# Side-chain changes in a minibinder against a putative bacterial pterin-4-alpha-carbinolamine dehydratase

Target, the putative dehydratase: MEKLRKEEAQDLIKRLKNWKLQDEQISAQWQFTDFTEAMVFINKVAILAERHGHHPEIFNVYNRVRLTLTTHDAGGLTQKDFDLAMAIDELLS

Starting minibinder, 82 residues: QLVAEFEINIKHNEGKYSKVITKIDPFDDGKAIFEFTFIDKNGKEVKTLTKKDVDVDNIDDAVLLLVDEIGDADEMRIKFLN

A model of the two together, with the target as the first chain:
Amino acid sequence: MEKLRKEEAQDLIKRLKNWKLQDEQISAQWQFTDFTEAMVFINKVAILAERHGHHPEIFNVYNRVRLTLTTHDAGGLTQKDFDLAMAIDELLS
Amino acid sequence: QLVAEFEINIKHNEGKYSKVITKIDPFDDGKAIFEFTFIDKNGKEVKTLTKKDVDVDNIDDAVLLLVDEIGDADEMRIKFLN
């Protein structure tokens, strides 16, 4: 698993829907109808994370969810971060 | 398939729980067991709820079991245990 170059990460972010790249991380935030729908999303993300063997930071306030992805062992972004972000985008399509 | 196990660390003023340990144990037929273990603000495990035969593509009813028990939380952080 190899840390991506800045240019590679900038190209990959273009394939995502609502993710922002900053400080060797990618992050996205969503607002759902209510707390229940946010929790459903969080549990779906948890299942995806285990399937990918890669885990986001998950933060929730009421109906809002923020996800942050980075690869700590690599000290930055790897292909795993973008693969999981893509799969998360597909949960909402 | 791998078992998902994670902590939901809760901050809220009115609830009695500080943490919920969630375990999702999927099977090859697309069903899963959801287990929620509730930990009070003193760190004591006080309750476990289980939902069997959950369709992994339709988890709403399992999640409602959790939401009904904890109510609206102000802030939560998730820590994966695997």
């Amino acid at each position: 698993m190899e840390k991506l170059r800045k240019e590679e990460a900038q190209d990959l972010i273009k394939r995502l829907k609502n993710w922002k790249l900053q400080d060797e991380q990618i992050s996205a935030q969503w607002q759902f109808t209510d707390f229940t729908e946010a929790m459903v999303f969080i549990n779906k993300v948890a299942i995806l994370a285990e399937r990918h063997g890669h885990h986001p930071e998950i933060f929730n306030v009421y109906n809002r969810v923020r996800l942050t992805l980075t690869t700590h062992d690599a000290g930055g972004l790897t292909q795993k971060d973008f693969d999981l972000a893509m799969a998360i985008d597909e949960l909402l399509s | 398939q791998l078992v998902a196990e994670f902590e939901i660390n809760i901050k809220h003023n009115e609830g009695k729980y500080s943490k919920v340990i969630t375990k999702i144990d999927p099977f090859d037929d697309g069903k899963a067991i959801f287990e929620f273990t509730f930990i009070d603000k003193n760190g004591k495990e006080v309750k476990t709820l289980t939902k069997k035969d959950v369709d992994v593509d339709n988890i709403d009813d399992a999640v409602l079991l959790l939401v009904d028990e904890i109510g609206d939380a102000d802030e939560m952080r998730i820590k994966f245990l695997n």

The site combines a target helix, running from F35 to R51, with a neighboring strand, I58 to V61, and its flanking loops. The helix presents hydrophobic side chains, including F35, M39, V40, I42 and A46, and ends in the charged E50 and R51. The binder lays its helix 1 along the first part of this helix, while its strand 5 pairs with the target strand through backbone hydrogen bonds.

All structures and outcomes here are computed, and none is measured. Each round makes one change to the current lead, initially the starting design, and is judged against it.

## A4->P

Binder A4, in strand 1, rests against target E50. With proline there, the design ranks worse and is set aside. P4 still touches E50, so the cost probably lies in the backbone: proline lacks an amide hydrogen and fits poorly in most strands.

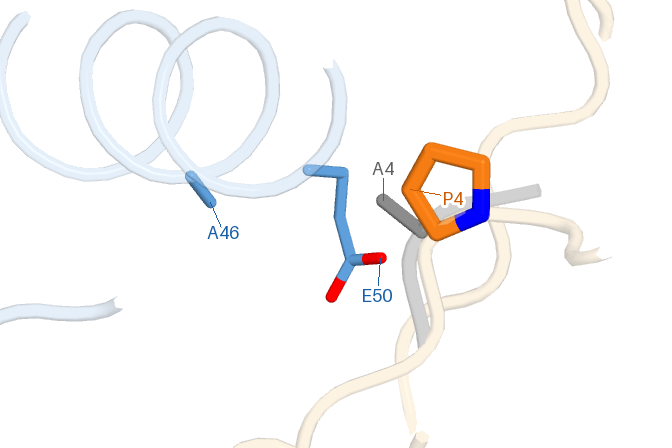
A4->P beside target A46 and E50, with the old side chain in gray, the new one in orange and target residues in blue. Dashes in these pictures mark polar contacts in a single prediction; the text counts only contacts that most of the models share.

## Q1->R

The binder's N-terminal Q1 only grazes target R51. Arginine leaves predicted binding about the same, and Q1 stays. R1 finds no lasting partner. An approach between the like charges of binder D60 and target E37 disappears, without evident benefit.

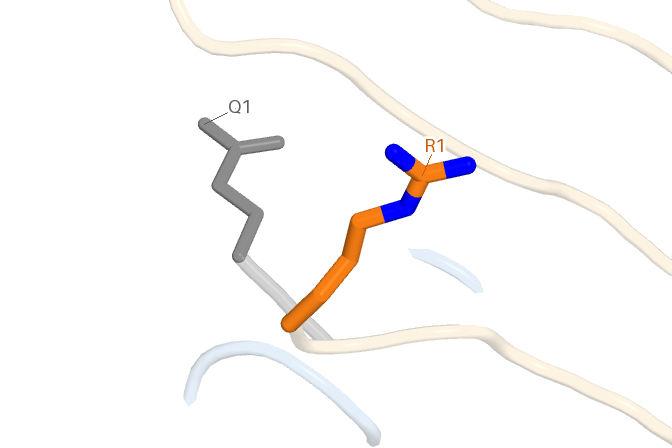
Q1->R, with the old binder overlaid on the new pose and no target residue near enough to draw.

## E75->L

Binder E75, in strand 5, lies against target F59. Leucine is computed to be neutral and is not adopted. L75 keeps that contact, and binder D72 now meets target F35. Apparently either side chain offers enough nonpolar surface for the F59 ring.

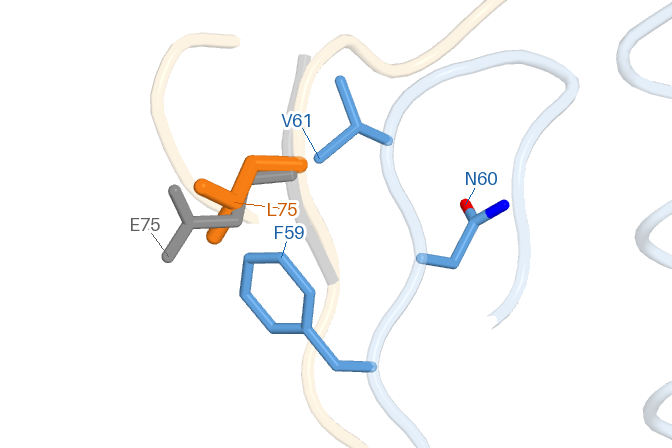
E75->L with target F59, N60 and V61.

## P26->E

Binder P26 sits in strand 2 with no stable contact to the target. Glutamate is predicted to boost binding, and this variant becomes the current lead. E26 forms a salt bridge with target R51, while binder L2 and F34 gain contacts with target R51 and N43, respectively. The gain could come from the charge pair or from relieving the strand of a proline, and this round cannot separate the two.

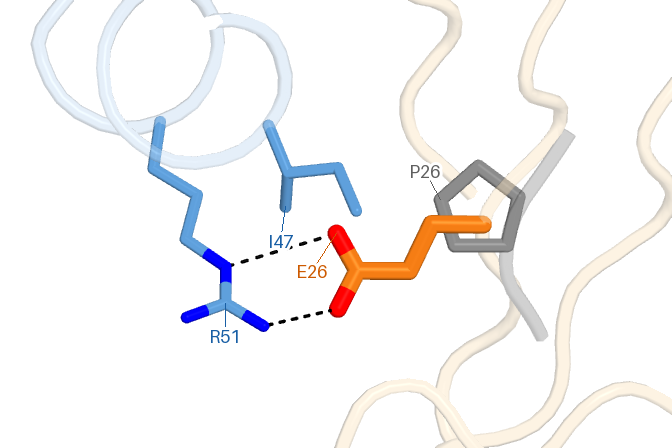
P26->E with target I47 and R51.

## V63->K

Binder V63, in helix 1, nestles among target M39, V40 and N43. Lysine ranks far worse and is rejected. The binder can no longer be placed reliably on the target, plausibly because a long, charged side chain cannot settle into this close, largely nonpolar contact.

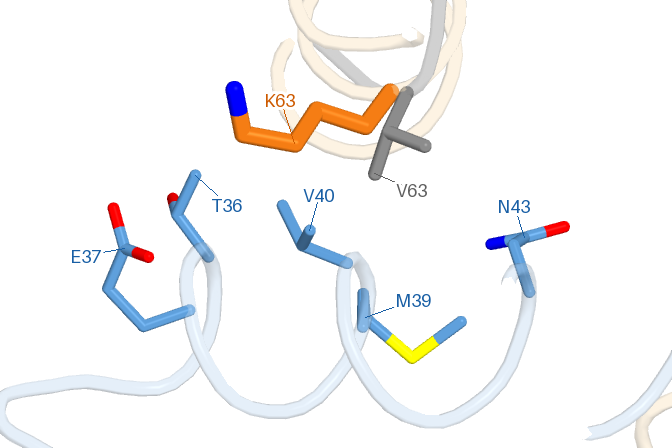
V63->K with target T36, E37, M39, V40 and N43.

## A4->Y

Tyrosine replaces binder A4, whose methyl group touches target E50. The change is computed to be unfavorable, so alanine remains. Y4 keeps the E50 contact and hydrogen-bonds to target R51, but binder L2, F34 and I59 lose their respective contacts with target R51, N43 and V40. The bulky ring may shift the binder enough to outweigh its new bond.

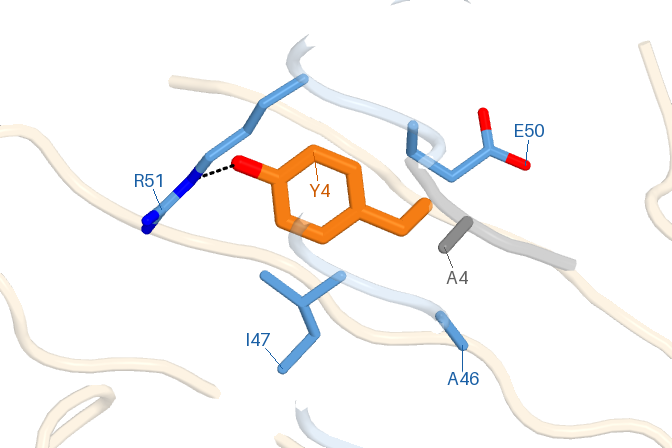
A4->Y with target A46, I47, E50 and R51.

## V67->M

In helix 1, binder V67 presses against target F35 and M39. Methionine is expected to reduce affinity sharply and is discarded. M67 reaches the same two residues, but binder I70 loses its hold on F35. The longer chain probably crowds a spot that suits compact valine, so hydrophobicity alone seems insufficient.

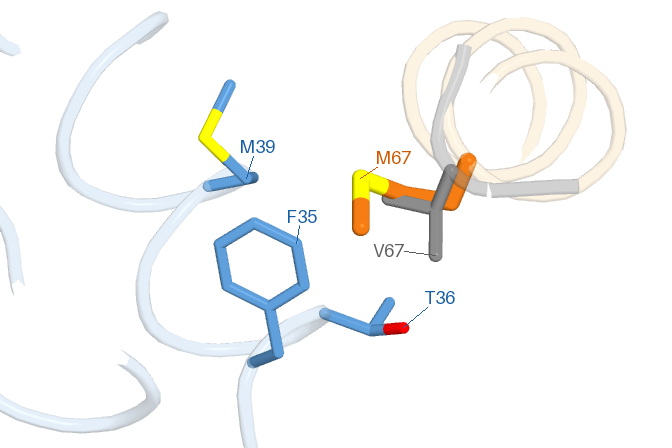
V67->M with target F35, T36 and M39.

## A73->P

Binder A73 touches target F35 from the loop before strand 5. Proline ranks about the same, leaving the current lead in place. P73 preserves the contact, which suggests that this loop can accommodate a rigid ring.

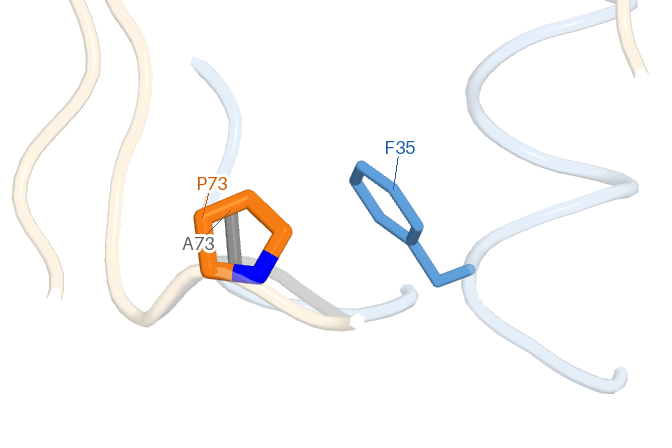
A73->P beside target F35.

## N82->H

The binder's C-terminal N82 lies against target E50 and hydrogen-bonds to it. Histidine makes little difference to predicted binding and is not kept. H82 gives up the bond and merely brushes target H55, implying that this terminal hydrogen bond contributes little.

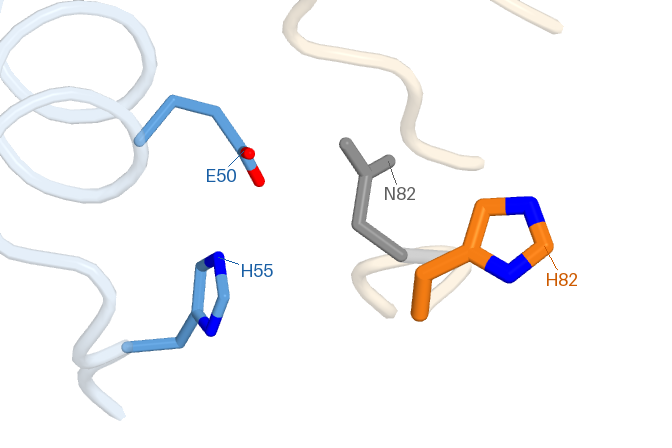
N82->H with target E50 and H55.

## F6->E

Binder F6, in strand 1, covers target A46. Glutamate is predicted to diminish binding, and phenylalanine is retained. E6 makes only glancing contact with target I42, N43 and A46. The likely cost is trading aromatic packing for a charge that has no partner on this mostly nonpolar patch.

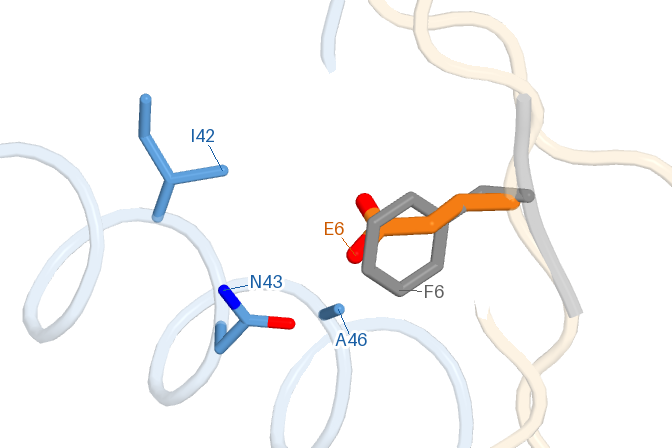
F6->E with target I42, N43 and A46.

## I10->E

Binder I10 lies in a loop and has no persistent target contact. The glutamate variant ranks better and takes over as the current lead. E10 does not engage the target either, but strand 1 changes partners: binder F6 moves from target A46 to M39 and I42, binder L2 moves from target R51 to A46, and binder A4 leaves target E50. This more hydrophobic pairing may help, though the contacts do not show how E10 brings it about.

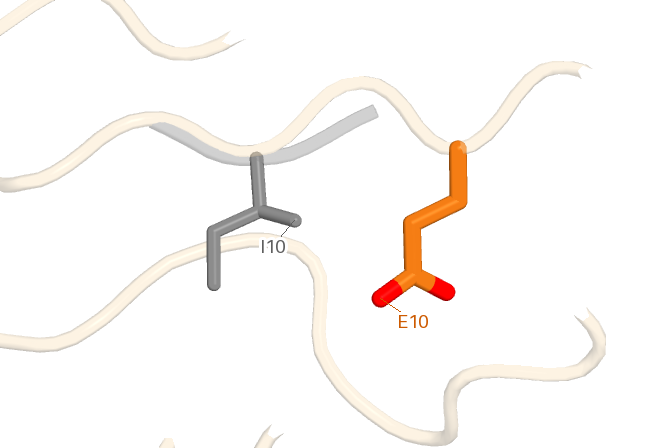
I10->E, with the old binder overlaid on the new pose and no target residue near enough to draw.

## F80->Q

Binder F80, in strand 5, sits among target A46, A49, H55, P56 and I58. Glutamine is computed to be strongly unfavorable and is dropped. Q80 hydrogen-bonds to target E50 and H55 but keeps its packing only with H55. These polar bonds appear a poor exchange for a ring that fills the pocket between the target's helix and strand.

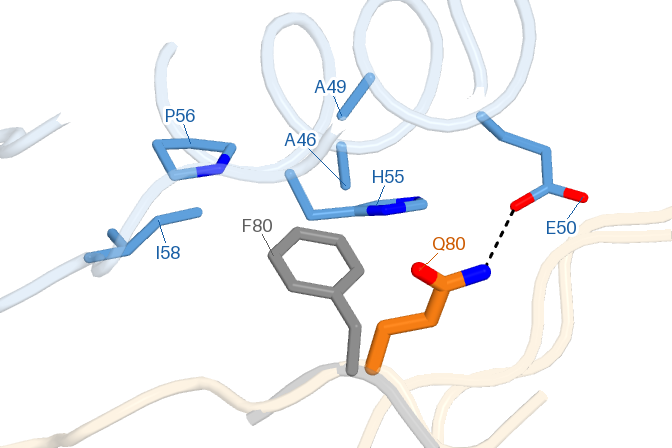
F80->Q with target A46, A49, E50, H55, P56 and I58.

## V63->W

Tryptophan takes the place of binder V63, which contacts target M39, V40 and N43. This is predicted to diminish binding greatly, and valine stays. No dependable bound arrangement emerges. Since a large aromatic residue fares as poorly as lysine, limited room is a plausible common cause.

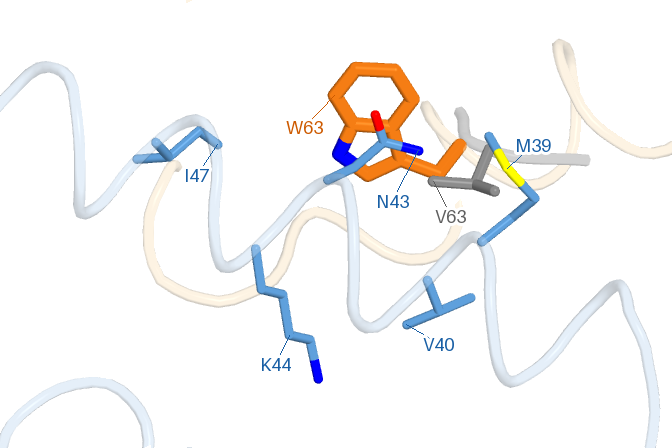
V63->W with target M39, V40, N43, K44 and I47.

## A4->L

In the current lead, binder A4 no longer has a consistent target contact. Leucine is expected to enhance affinity and is carried forward. L4 reaches target A46, while binder L2 adds a contact with target I47 and binder L64 with target T36. Leucine seems to supply nonpolar reach without tyrosine's bulk or proline's backbone constraint, although those two were tried before strand 1 changed partners.

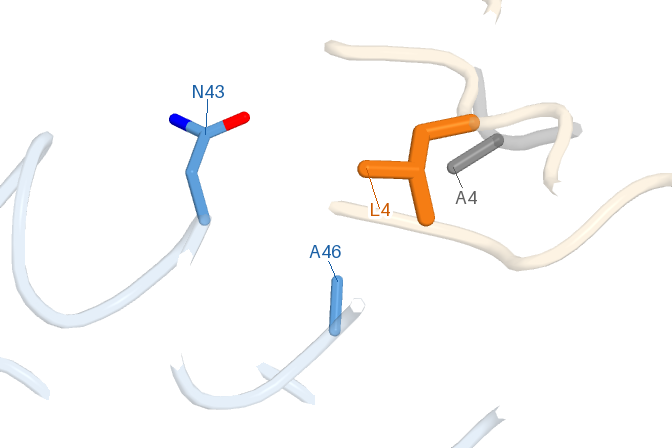
A4->L with target N43 and A46.

## I78->A

Binder I78, in strand 5, packs against target I42 and I58 and shares a backbone hydrogen bond with I58. Shortened to alanine, it ranks far worse, so isoleucine remains. A78 keeps the bond and the I58 contact but no longer reaches I42. Strand pairing apparently needs the support of a side chain that extends to the target helix.

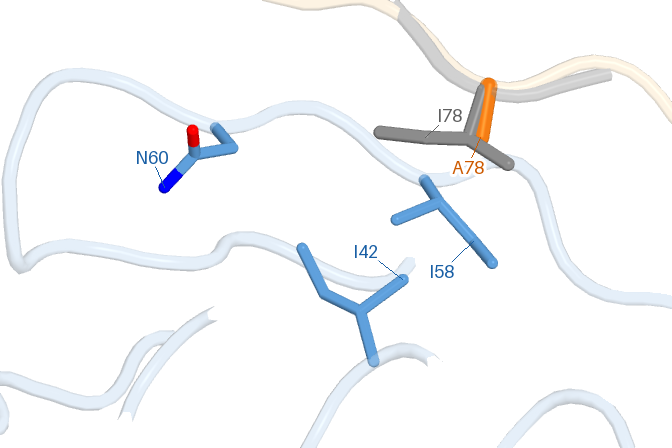
I78->A with target I42, I58 and N60.

## A73->T

Threonine replaces binder A73, the loop residue resting on target F35. The ranking hardly moves, and the current lead stands. T73 only skims target F35 and Y62. Together with the proline result, this suggests that close packing here is dispensable.

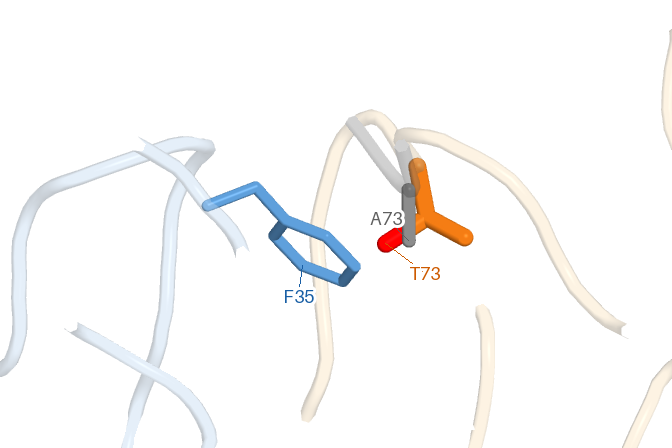
A73->T beside target F35.

## E26->V

Binder E26 holds the salt bridge to target R51. Valine is computed to be about equivalent, and glutamate is kept. V26 forms no such bridge and only lightly touches target I47. The earlier gain at this position may therefore owe more to removing proline from strand 2 than to pairing charges.

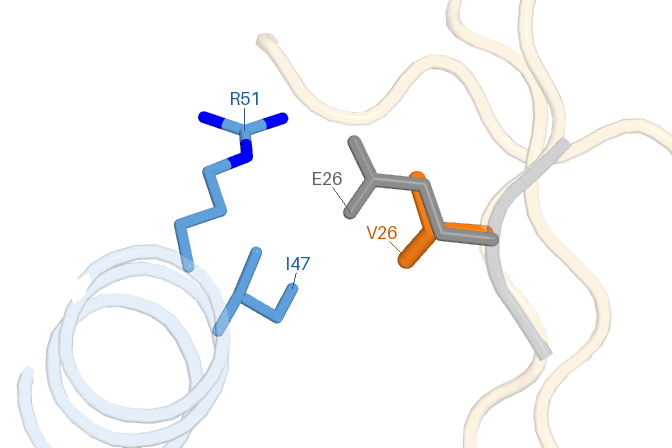
E26->V with target I47 and R51.

## M76->N

Binder M76, in strand 5, contacts target F35, M39 and N60 and pairs with the N60 backbone. Asparagine is expected to reduce affinity and is not adopted. N76 retains the pairing and adds a hydrogen bond to N60, but loses F35 and M39; binder D72 also leaves F35. The added bond probably cannot repay the lost hydrophobic packing.

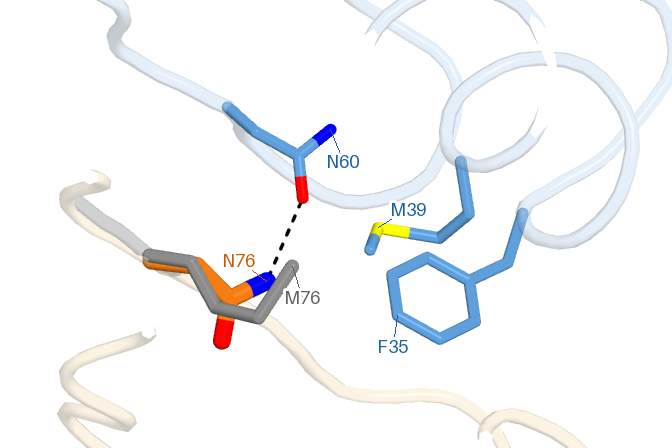
M76->N with target F35, M39 and N60.

## D74->S

Binder D74, in the loop before strand 5, makes a backbone hydrogen bond with target Y62. Predicted binding is essentially unchanged with serine, so aspartate stays. S74 keeps the bond and also leans on Y62. The tolerance likely reflects an interaction that runs through the main chain.

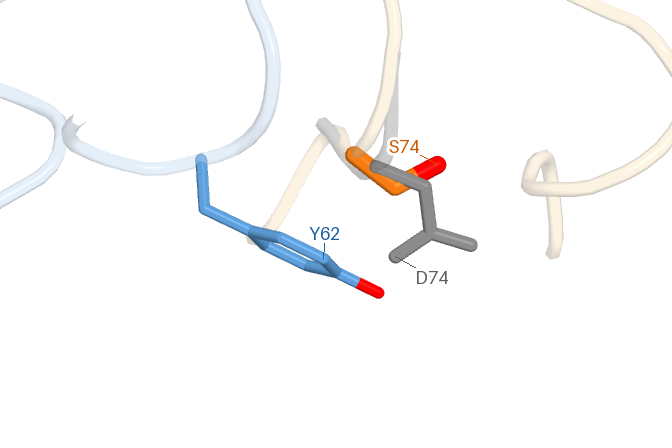
D74->S beside target Y62.

## P26->E + I10->E + A4->L

The best design overall carries these three changes. It ranks far better than the starting design, and its interface is predicted with confidence.

Final sequence: QLVLEFEINEKHNEGKYSKVITKIDEFDDGKAIFEFTFIDKNGKEVKTLTKKDVDVDNIDDAVLLLVDEIGDADEMRIKFLN

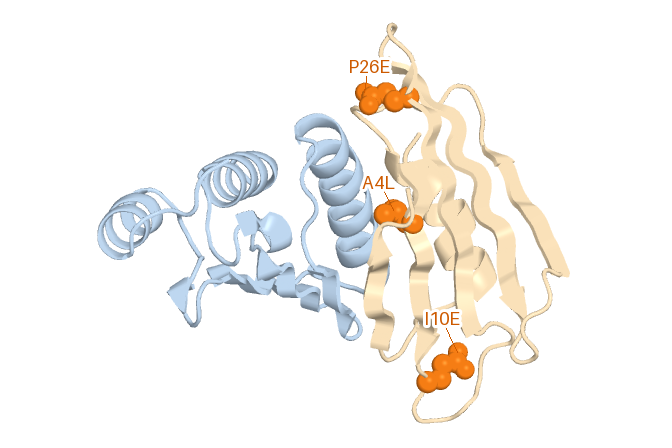
The final complex, with the target in pale blue, the binder in pale orange and the side chains from P26->E + I10->E + A4->L as orange spheres.

## What this target wants from a binder

The predictions favor a binder that pairs with the target strand and fills the adjoining hydrophobic surface with well-fitted side chains. On binder strand 5, that means a long nonpolar residue at 76 for target F35 and M39, a branched aliphatic one at 78 for target I42 and I58, and an aromatic ring at 80 for the pocket around target A49 and P56. On binder helix 1, compact valines are favored at 63 and 67, facing target M39 and its neighbors. On binder strand 1, leucine at 4 and phenylalanine at 6 extend the nonpolar cover over target A46, I42 and M39.

Binder positions 1, 73, 74, 75 and 82 tolerate the replacements tried. Position 26 does about as well with valine as with glutamate, and glutamate is favored over isoleucine at loop position 10, despite making no steady contact.

The predictions disfavor larger side chains at binder positions 63 and 67, truncation at 78, tyrosine at 4, and proline at strand positions 4 and 26. They also disfavor polar replacements at 6, 76 and 80, even where these add hydrogen bonds to the target.